# Fitting a helical minibinder to a bacterial endonuclease

The target is an endonuclease from the Terrabacteria group, or possibly one domain of it.

Target sequence: MTPWERKLWYEYLRFRPEHFRRQKPIGEYIADFSSEQAKLIIELDGGGHYSEQQRSADELRTGELEKEGFTVLRFSNYDVDCNFEGVCRAIESAIA

The site combines a helical patch (Arg6, Trp9, Tyr10, Arg14 and Phe15) with a strand running from Arg21 to Pro25. Beyond these lie Gly27 and Glu28 in a loop, then Ile30 on another strand. Much of this surface is basic, with aromatic and aliphatic side chains among the charges.

The binder has 87 residues and meets the site with two helices.

Starting sequence: GERRERREILRRFKKRLRKFISITPSLYQDYLQLAAIAAAAGDREEYRRARRDFRENFRDQAESILRRYRIFRRRLRELEERRRRRQ

Folding the sequences together gives this model.
């Protein structure tokens, strides 16, 4: 896990009642963070499994995840470093 | 051709297997670290949370790699059956 993924997990997501999972395989895709209860996937730029070629394939599969009812939120590492409270508020709003 | 198709089936499974091997030890090491800290602090709630998080994350990984293995095996069998039917 990257330092930014570790920060988001250890300071926020692991304490959420919506039961977030990390690095969960969903189909052929591995989500940085996910909650089945909230139907939410959270992705950070530069996640450990990220590659340029994988990004193109993942964009095609984002539609498949949304068809299954998941909302996908994406944040940059900069957002986590410099606006962590904003990241948490955005996640909370998506859950509501 | 069939040789190329076989190589692609193998490549996809190996890629997923490498991810499983990369992710799973780090989940266990995170658990050991948090559990040790929680135990030293007498924090039973955090200890249980750390254990639950690891158990669930490991189950996710294990179930996924088993499903991927079954898919991989099925695709290889289907490719071999197509080859035999053409003989």
């Amino acid at each position: 896990m990257t330092p930014w993924e570790r920060k988001l997990w250890y300071e926020y997501l692991r304490f959420r009642p919506e039961h977030f999972r990390r690095q969960k395989p969903i189909g052929e895709y591995i989500a940085d963070f996910s909650s089945e209860q909230a139907k939410l996937i959270i992705e950070l730029d530069g996640g450990g499994h990220y590659s340029e070629q994988q990004r193109s394939a993942d964009e095609l599969r984002t539609g498949e995840l949304e068809k299954e009812g998941f909302t996908v939120l994406r944040f940059s590492n900069y957002d986590v470093d410099c606006n962590f409270e904003g990241v948490c508020r955005a996640i909370e709003s998506a859950i509501a | 051709g069939e040789r190329r198709e076989r190589r692609e089936i193998l490549r996809r499974f190996k890629k997923r297997l490498r991810k499983f091997i990369s992710i799973t030890p780090s989940l266990y090491q995170d658990y050991l670290q948090l559990a040790a800290i929680a135990a030293a602090a007498g924090d039973r709630e955090e200890y249980r949370r750390a254990r639950r998080d690891f158990r669930e994350n490991f189950r996710d990984q294990a179930e996924s790699i088993l499903r991927r293995y079954r898919i991989f095996r099925r695709r290889l069998r289907e490719l071999e059956e197509r080859r035999r039917r053409r003989q």

All structures and binding effects here are computed, not measured, and may be mistaken. Each round makes replacements in the parent, meaning the best design so far, and is judged against it.

## Round 1: R16V+R49V+D60M

R16V+R49V+D60M gives a large predicted loss. In the parent, binder Arg16 rests on target Pro25, Arg49 lies against target Arg14 and Phe15, and Asp60 forms a salt bridge with target Arg21 while touching Lys24. Methionine cannot keep that bridge, and valines offer less reach. The variant has no reliable pose, however, and the blame cannot be divided.

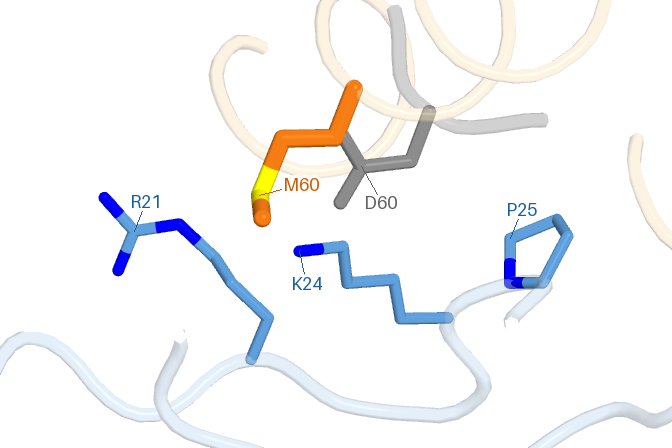
D60M beside target Arg21, Lys24 and Pro25, with the old side chain gray, the new one orange and target residues blue. These views use one predicted model apiece and draw its polar contacts as dashes; the text goes by what most predictions agree on, which may be fewer bonds.

## Round 2: D53E

With D53E, the predicted loss is large. Binder Asp53, on the second helix, sits against target Trp9 and pairs with Arg14. Glutamate keeps the charge and adds a methylene, yet the variant cannot be placed with confidence. The parent's contacts do not explain so strong a response.

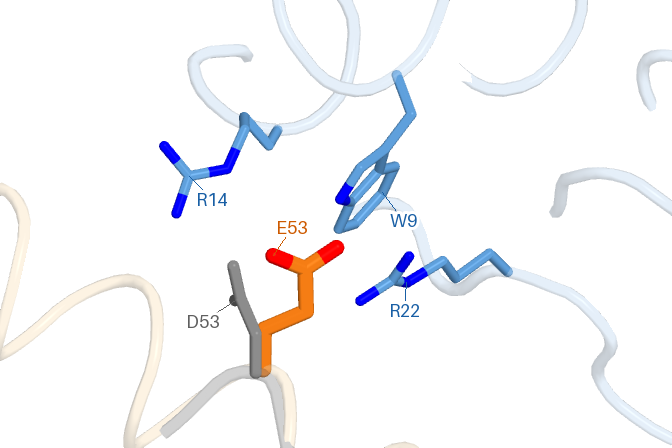
D53E laid onto the parent's pose, near target Trp9, Arg14 and Arg22.

## Round 3: D30F+R68K

D30F+R68K brings a large predicted loss. Binder Asp30 bridges target Arg6 and Arg22 and hydrogen-bonds to Tyr10, while binder Arg68 engages target Glu28 and the Gly27 backbone. No dependable pose remains. Removing an acid from between arginines is a plausible cause, though lysine may also serve less well at the loop.

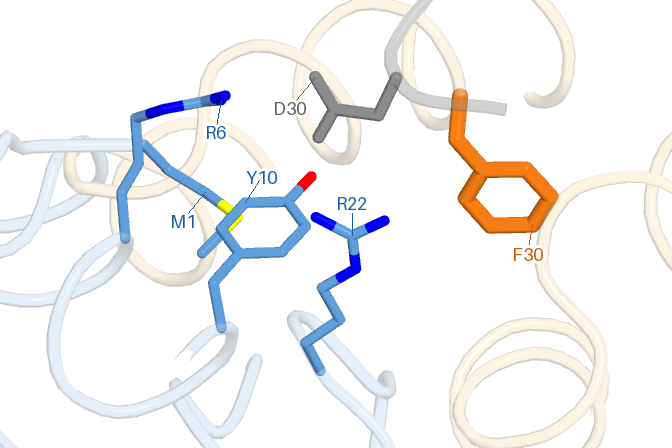
D30F overlaid on the parent's pose, with target Met1, Arg6, Tyr10 and Arg22.

## Round 4: E46D

E46D alone produces a large predicted loss. Binder Glu46 forms a salt bridge with target Arg14, and the shorter aspartate may fail to span that gap. This is an inference, since the variant's placement is uncertain.

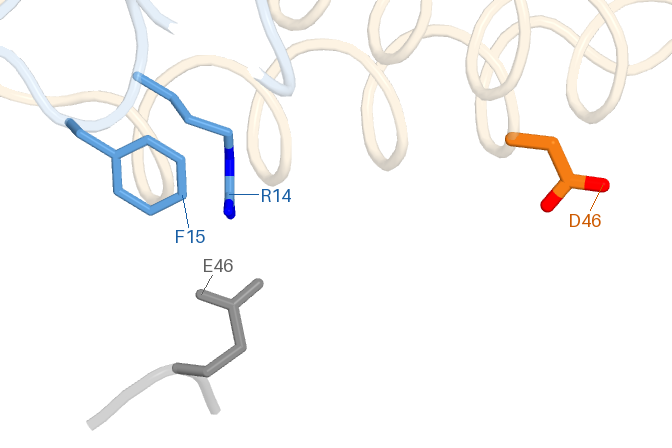
E46D superposed on the parent's pose, beside target Arg14 and Phe15.

## Round 5: N57Q+D60N

For N57Q+D60N, the result is a large predicted loss. Binder Asn57 only grazes target Arg21 and Arg22, whereas Asp60 is paired with Arg21. Asparagine keeps roughly the shape of aspartate but drops its charge, which could matter here. With no settled pose, the longer Gln57 remains a suspect too.

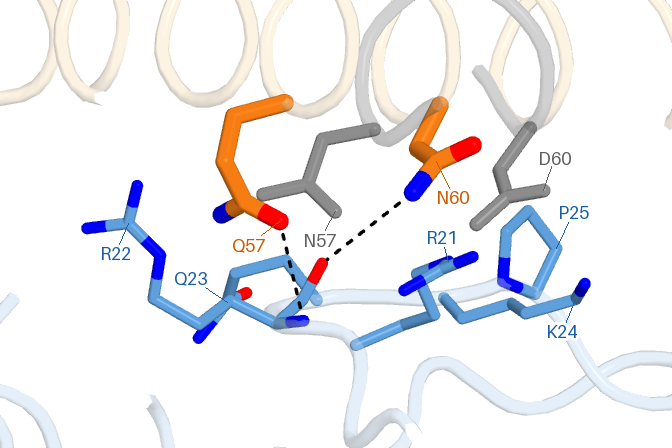
D60N and N57Q along the target strand from Arg21 to Pro25.

## Round 6: Q33Y

Q33Y leads to a large predicted loss. Binder Gln33, on the first helix, makes only glancing contact with target Arg6, so there is little to break. A bulky ring might crowd this edge, but the model offers no trustworthy arrangement in which to check.

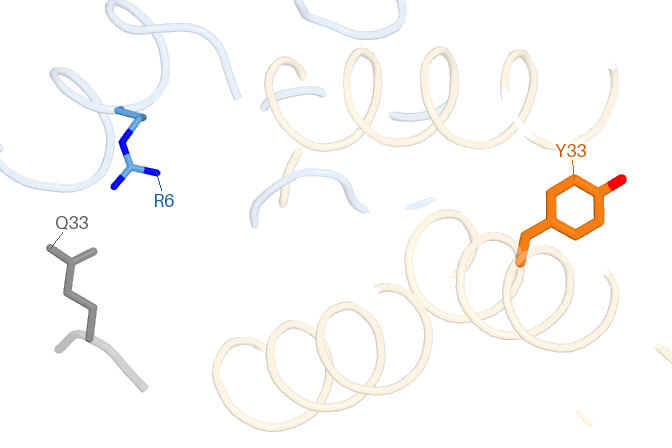
Q33Y placed on the parent's pose, next to target Arg6.

## Round 7: D53T

A large predicted loss follows D53T, and the binder's position becomes uncertain. Threonine cannot reproduce the salt bridge from binder Asp53 to target Arg14, and its branched side chain suits a helix poorly. Charge cannot be the whole story, since glutamate also fares badly in this parent.

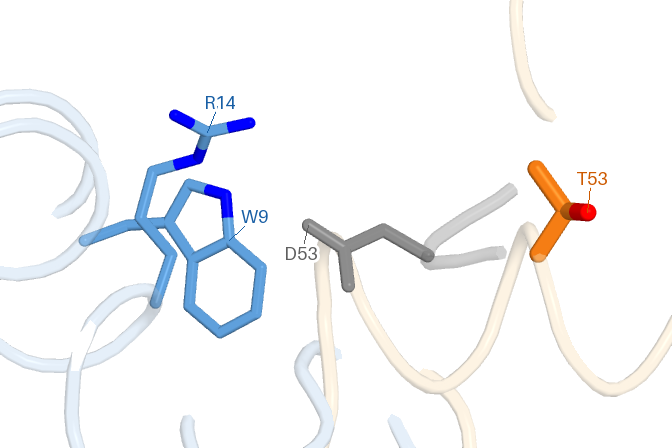
D53T laid onto the parent's pose, with target Trp9 and Arg14.

## Round 8: N57V+R67A

N57V+R67A comes out as a large predicted loss. Binder Asn57 brushes target Arg21 and Arg22, and Arg67 brushes target Gly27. Both become nonpolar, and no convincing complex emerges. Such marginal contacts do little to explain the result.

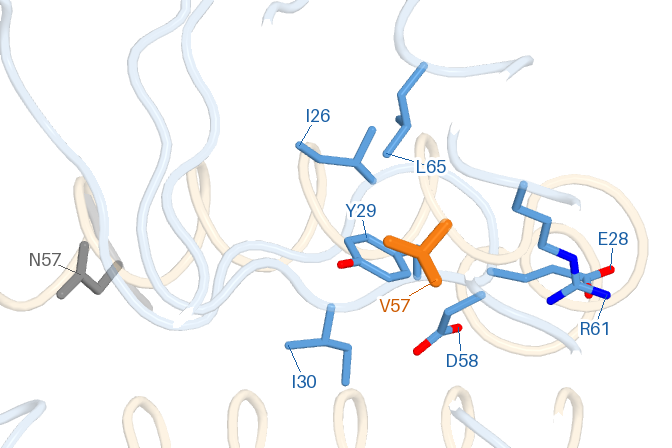
N57V overlaid on the parent's pose, with target residues including Ile26, Glu28, Tyr29 and Ile30.

## Round 9: D30S+E56K

The pair D30S+E56K causes a large predicted loss. Serine removes the charge that binder Asp30 presents to target Arg6 and Arg22. Lysine puts a positive charge where binder Glu56 pairs with target Arg21. Either could disfavor this basic surface, but the variant has no secure pose to inspect.

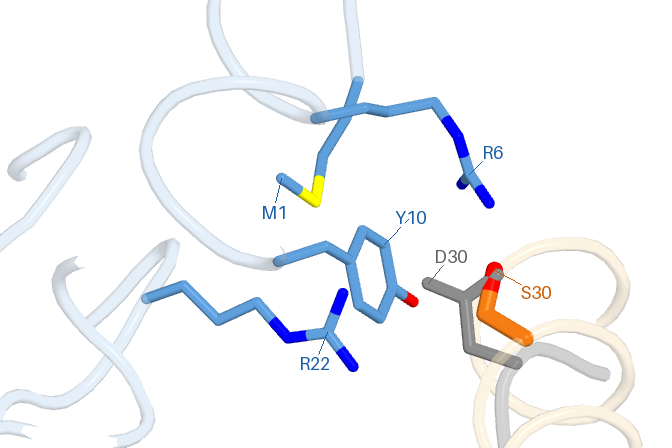
D30S on the parent's pose, among target Met1, Arg6, Tyr10 and Arg22.

## Round 10: D30L+A50L

D30L+A50L registers a large predicted loss, with the docking unresolved. Leucine cannot make the polar contacts of binder Asp30, and at position 50 it adds bulk where alanine just reaches target Arg14. Every variant lacking Asp30 has lost ground, which suggests the acid matters, although each carries another replacement.

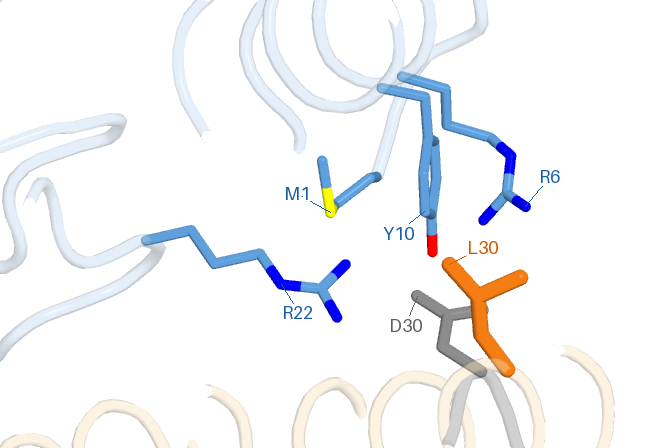
D30L superposed on the parent's pose, near target Met1, Arg6, Tyr10 and Arg22.

## Round 11: K15R+R16F+I23T

Together, K15R+R16F+I23T yield a large predicted loss. Binder Lys15 has no lasting target contact, Arg16 leans on target Pro25, and Ile23 nestles against target Gln23 and Ile30. Threonine would weaken that hydrophobic contact, and phenylalanine might fit awkwardly near the proline. Lacking a credible pose, neither idea can be confirmed.

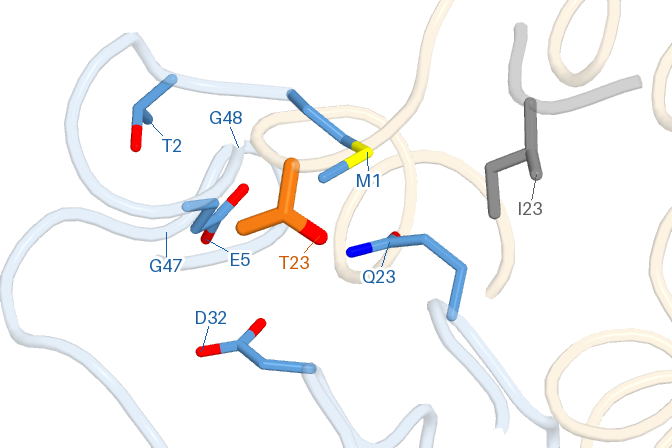
I23T laid onto the parent's pose, with target residues including Met1, Gln23 and Asp32.

## Round 12: R52Q

R52Q results in a large predicted loss. Binder Arg52 hydrogen-bonds to target His19, which the shorter glutamine may not reach, though the variant is too poorly placed to tell. The starting design is still the parent.

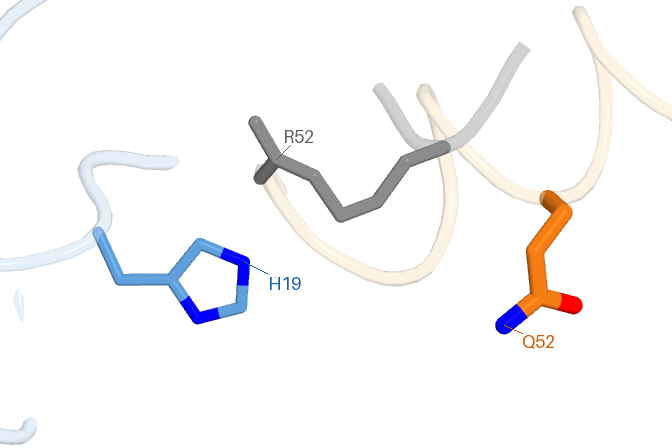
R52Q overlaid on the parent's pose, beside target His19.

## Round 13: Q33R+R68E

Q33R+R68E gives a predicted gain. The replaced positions hardly explain it: binder Arg33 sits near the like-charged target Arg6, and binder Glu68 gives up the arginine's contacts with target Gly27 and Glu28.

Elsewhere, binder Arg12 now pairs with target Glu28, Asn57 hydrogen-bonds to the target Arg22 backbone, and Asp30 settles against target Tyr10. Binder Asp30 loses its bridge to target Arg22, and Ile23 leaves target Ile30. The benefit may come from this overall resettling. Both replacements go forward in the new parent.

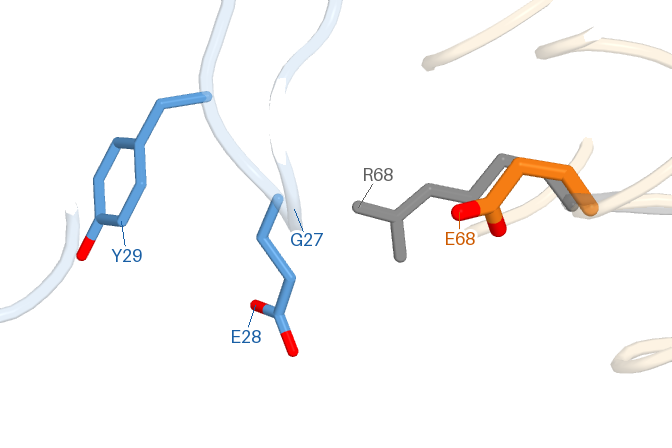
R68E near target Gly27, Glu28 and Tyr29.

## Round 14: E68Q

E68Q incurs a large predicted loss. Neither glutamate nor glutamine at binder position 68 holds a steady target contact, so direct interactions do not account for it. The acid may help this parent indirectly, perhaps by offsetting the many arginines around it on the binder.

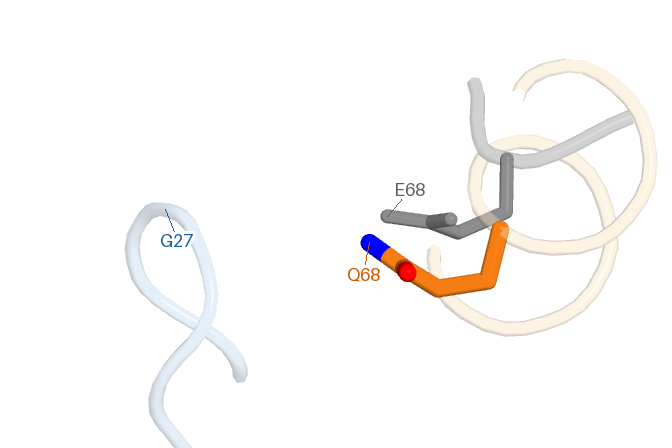
E68Q with target Gly27.

## Round 15: D53E

On the current parent, D53E delivers a predicted gain. Binder Glu53 keeps the contact with target Trp9 and the salt bridge to Arg14, and also lies along that arginine, presumably through its extra length. Binder Ile23 regains target Ile30, while Asp30 recovers target Arg22 and lets go of Tyr10.

The same replacement was a large predicted loss in round 2, so its value depends on the surrounding sequence. Glu53 is carried forward.

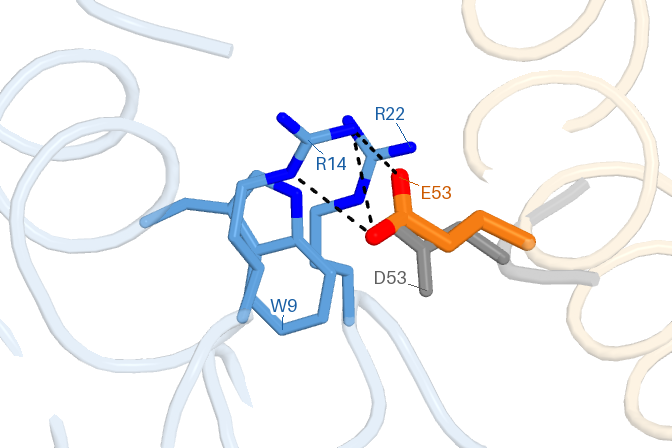
D53E among target Trp9, Arg14 and Arg22.

## Round 16: I23V+E68Q

I23V+E68Q shows a predicted loss. Binder Val23, a carbon smaller than isoleucine, still touches target Gln23 but no longer Ile30. Gln68 drops the glutamate's faint contact with target Gly27, and binder Asp30 parts from target Arg22. Poorer packing is a reasonable explanation, but E68Q was costly by itself earlier and may contribute.

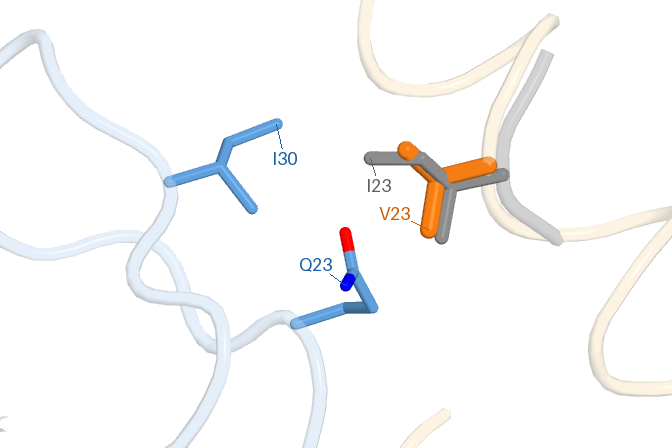
I23V facing target Gln23 and Ile30.

## Round 17: R33E+E53D+N57D

R33E+E53D+N57D leaves predicted binding essentially unchanged. Binder Glu33 removes the like-charge approach to target Arg6 without forming a steady contact. Asp53 keeps the bridge to target Arg14 but loses the packing there and on Trp9. Asp57 turns a hydrogen bond with target Arg22 into a salt bridge, and binder Leu27 also settles against that arginine. Better charge matching may offset poorer packing, and the parent stays.

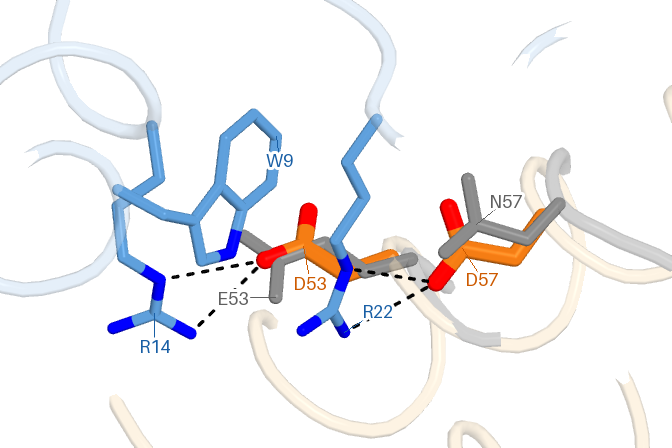
E53D and N57D with target Trp9, Arg14 and Arg22.

## Round 18: R75K

R75K makes no appreciable predicted difference. Binder position 75 lies farther along the second helix, and neither side chain has a persistent target contact. Keeping the charge at such a position would be expected to matter little. The parent retains arginine.

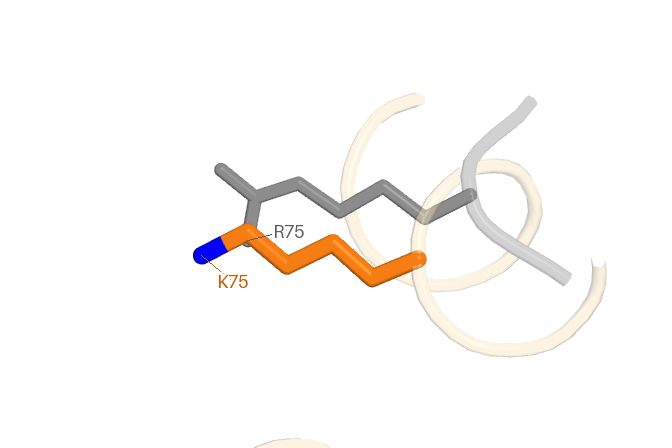
R75K, with no target residue close enough to draw.

## Round 19: R16L+S64G+E68Q

R16L+S64G+E68Q brings a predicted gain. Binder Leu16 rests on target Glu28, where the arginine had rested on Pro25. Gly64 largely gives up the serine's contact with target Pro25, and Gln68 hydrogen-bonds to the target Gly27 backbone. Binder Phe20 now lies against target Pro25 and Glu28, and Lys19 bonds to the Glu28 backbone.

In exchange, binder Arg12 and Glu53 lose their packing on target Glu28 and Arg14, respectively, and Gln61 loses its hydrogen bond to the target Gln23 backbone. Smaller residues at 16 and 64 may let Phe20 and Gln68 approach the loop, which would fit glutamine's poor showing without them. No replacement can be credited alone, and all three are kept.

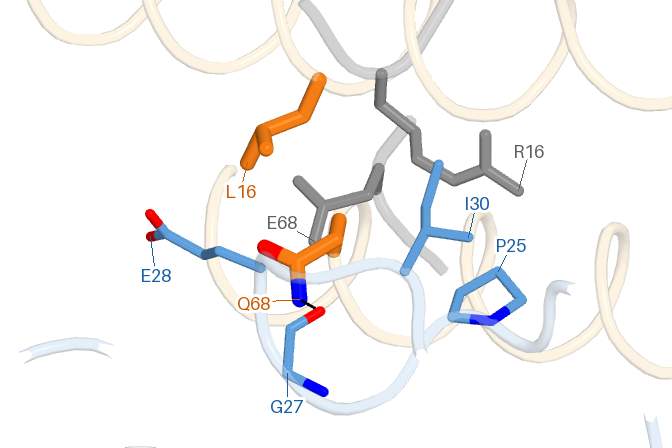
R16L and E68Q around target Pro25, Gly27, Glu28 and Ile30.

## The resulting design

The round 19 variant is the best overall, with a large predicted gain over the start and a confidently modelled interface. Relative to the starting sequence, it carries R16L+Q33R+D53E+S64G+R68Q.

Final sequence: GERRERREILRRFKKLLRKFISITPSLYQDYLRLAAIAAAAGDREEYRRARREFRENFRDQAEGILRQYRIFRRRLRELEERRRRRQ

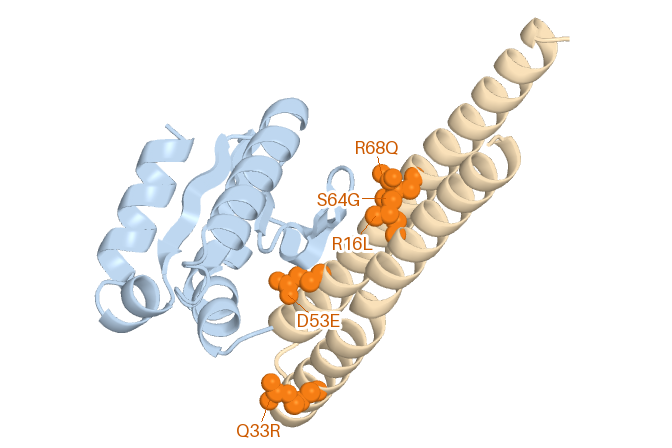
The final complex, with the target pale blue, the binder pale orange and side chains that differ from the start as orange spheres.

## What this target wants

The predictions favor acids facing the target's arginines: binder Asp30 at Arg6 and Arg22, Glu46 and Glu53 at Arg14, and Glu56 and Asp60 at Arg21. Length appears to matter too. Glutamate is preferred at 46 in the starting design, and at 53 once Q33R+R68E is present. A polar residue at 57 can engage target Arg22.

They also favor hydrophobic packing, with binder Leu16, Phe20 and Ile23 covering target Pro25, Glu28 and Ile30, Leu27 against target Arg22 and Gln23, and Leu34 on target Tyr10. Around the target loop, binder Arg12 pairs with Glu28, while Lys19 and Gln68 bond to the backbone. Binder Arg67 reaches the target's Glu68.

The predictions argue against neutralizing or reversing those interface acids and against shrinking Ile23, though that evidence comes mostly from combined replacements. Tyrosine at 33 and glutamine at 52 are each disfavored in the starting design. Glutamine at 68 is favored only alongside Leu16 and Gly64, so it should not be transferred to another design on its own.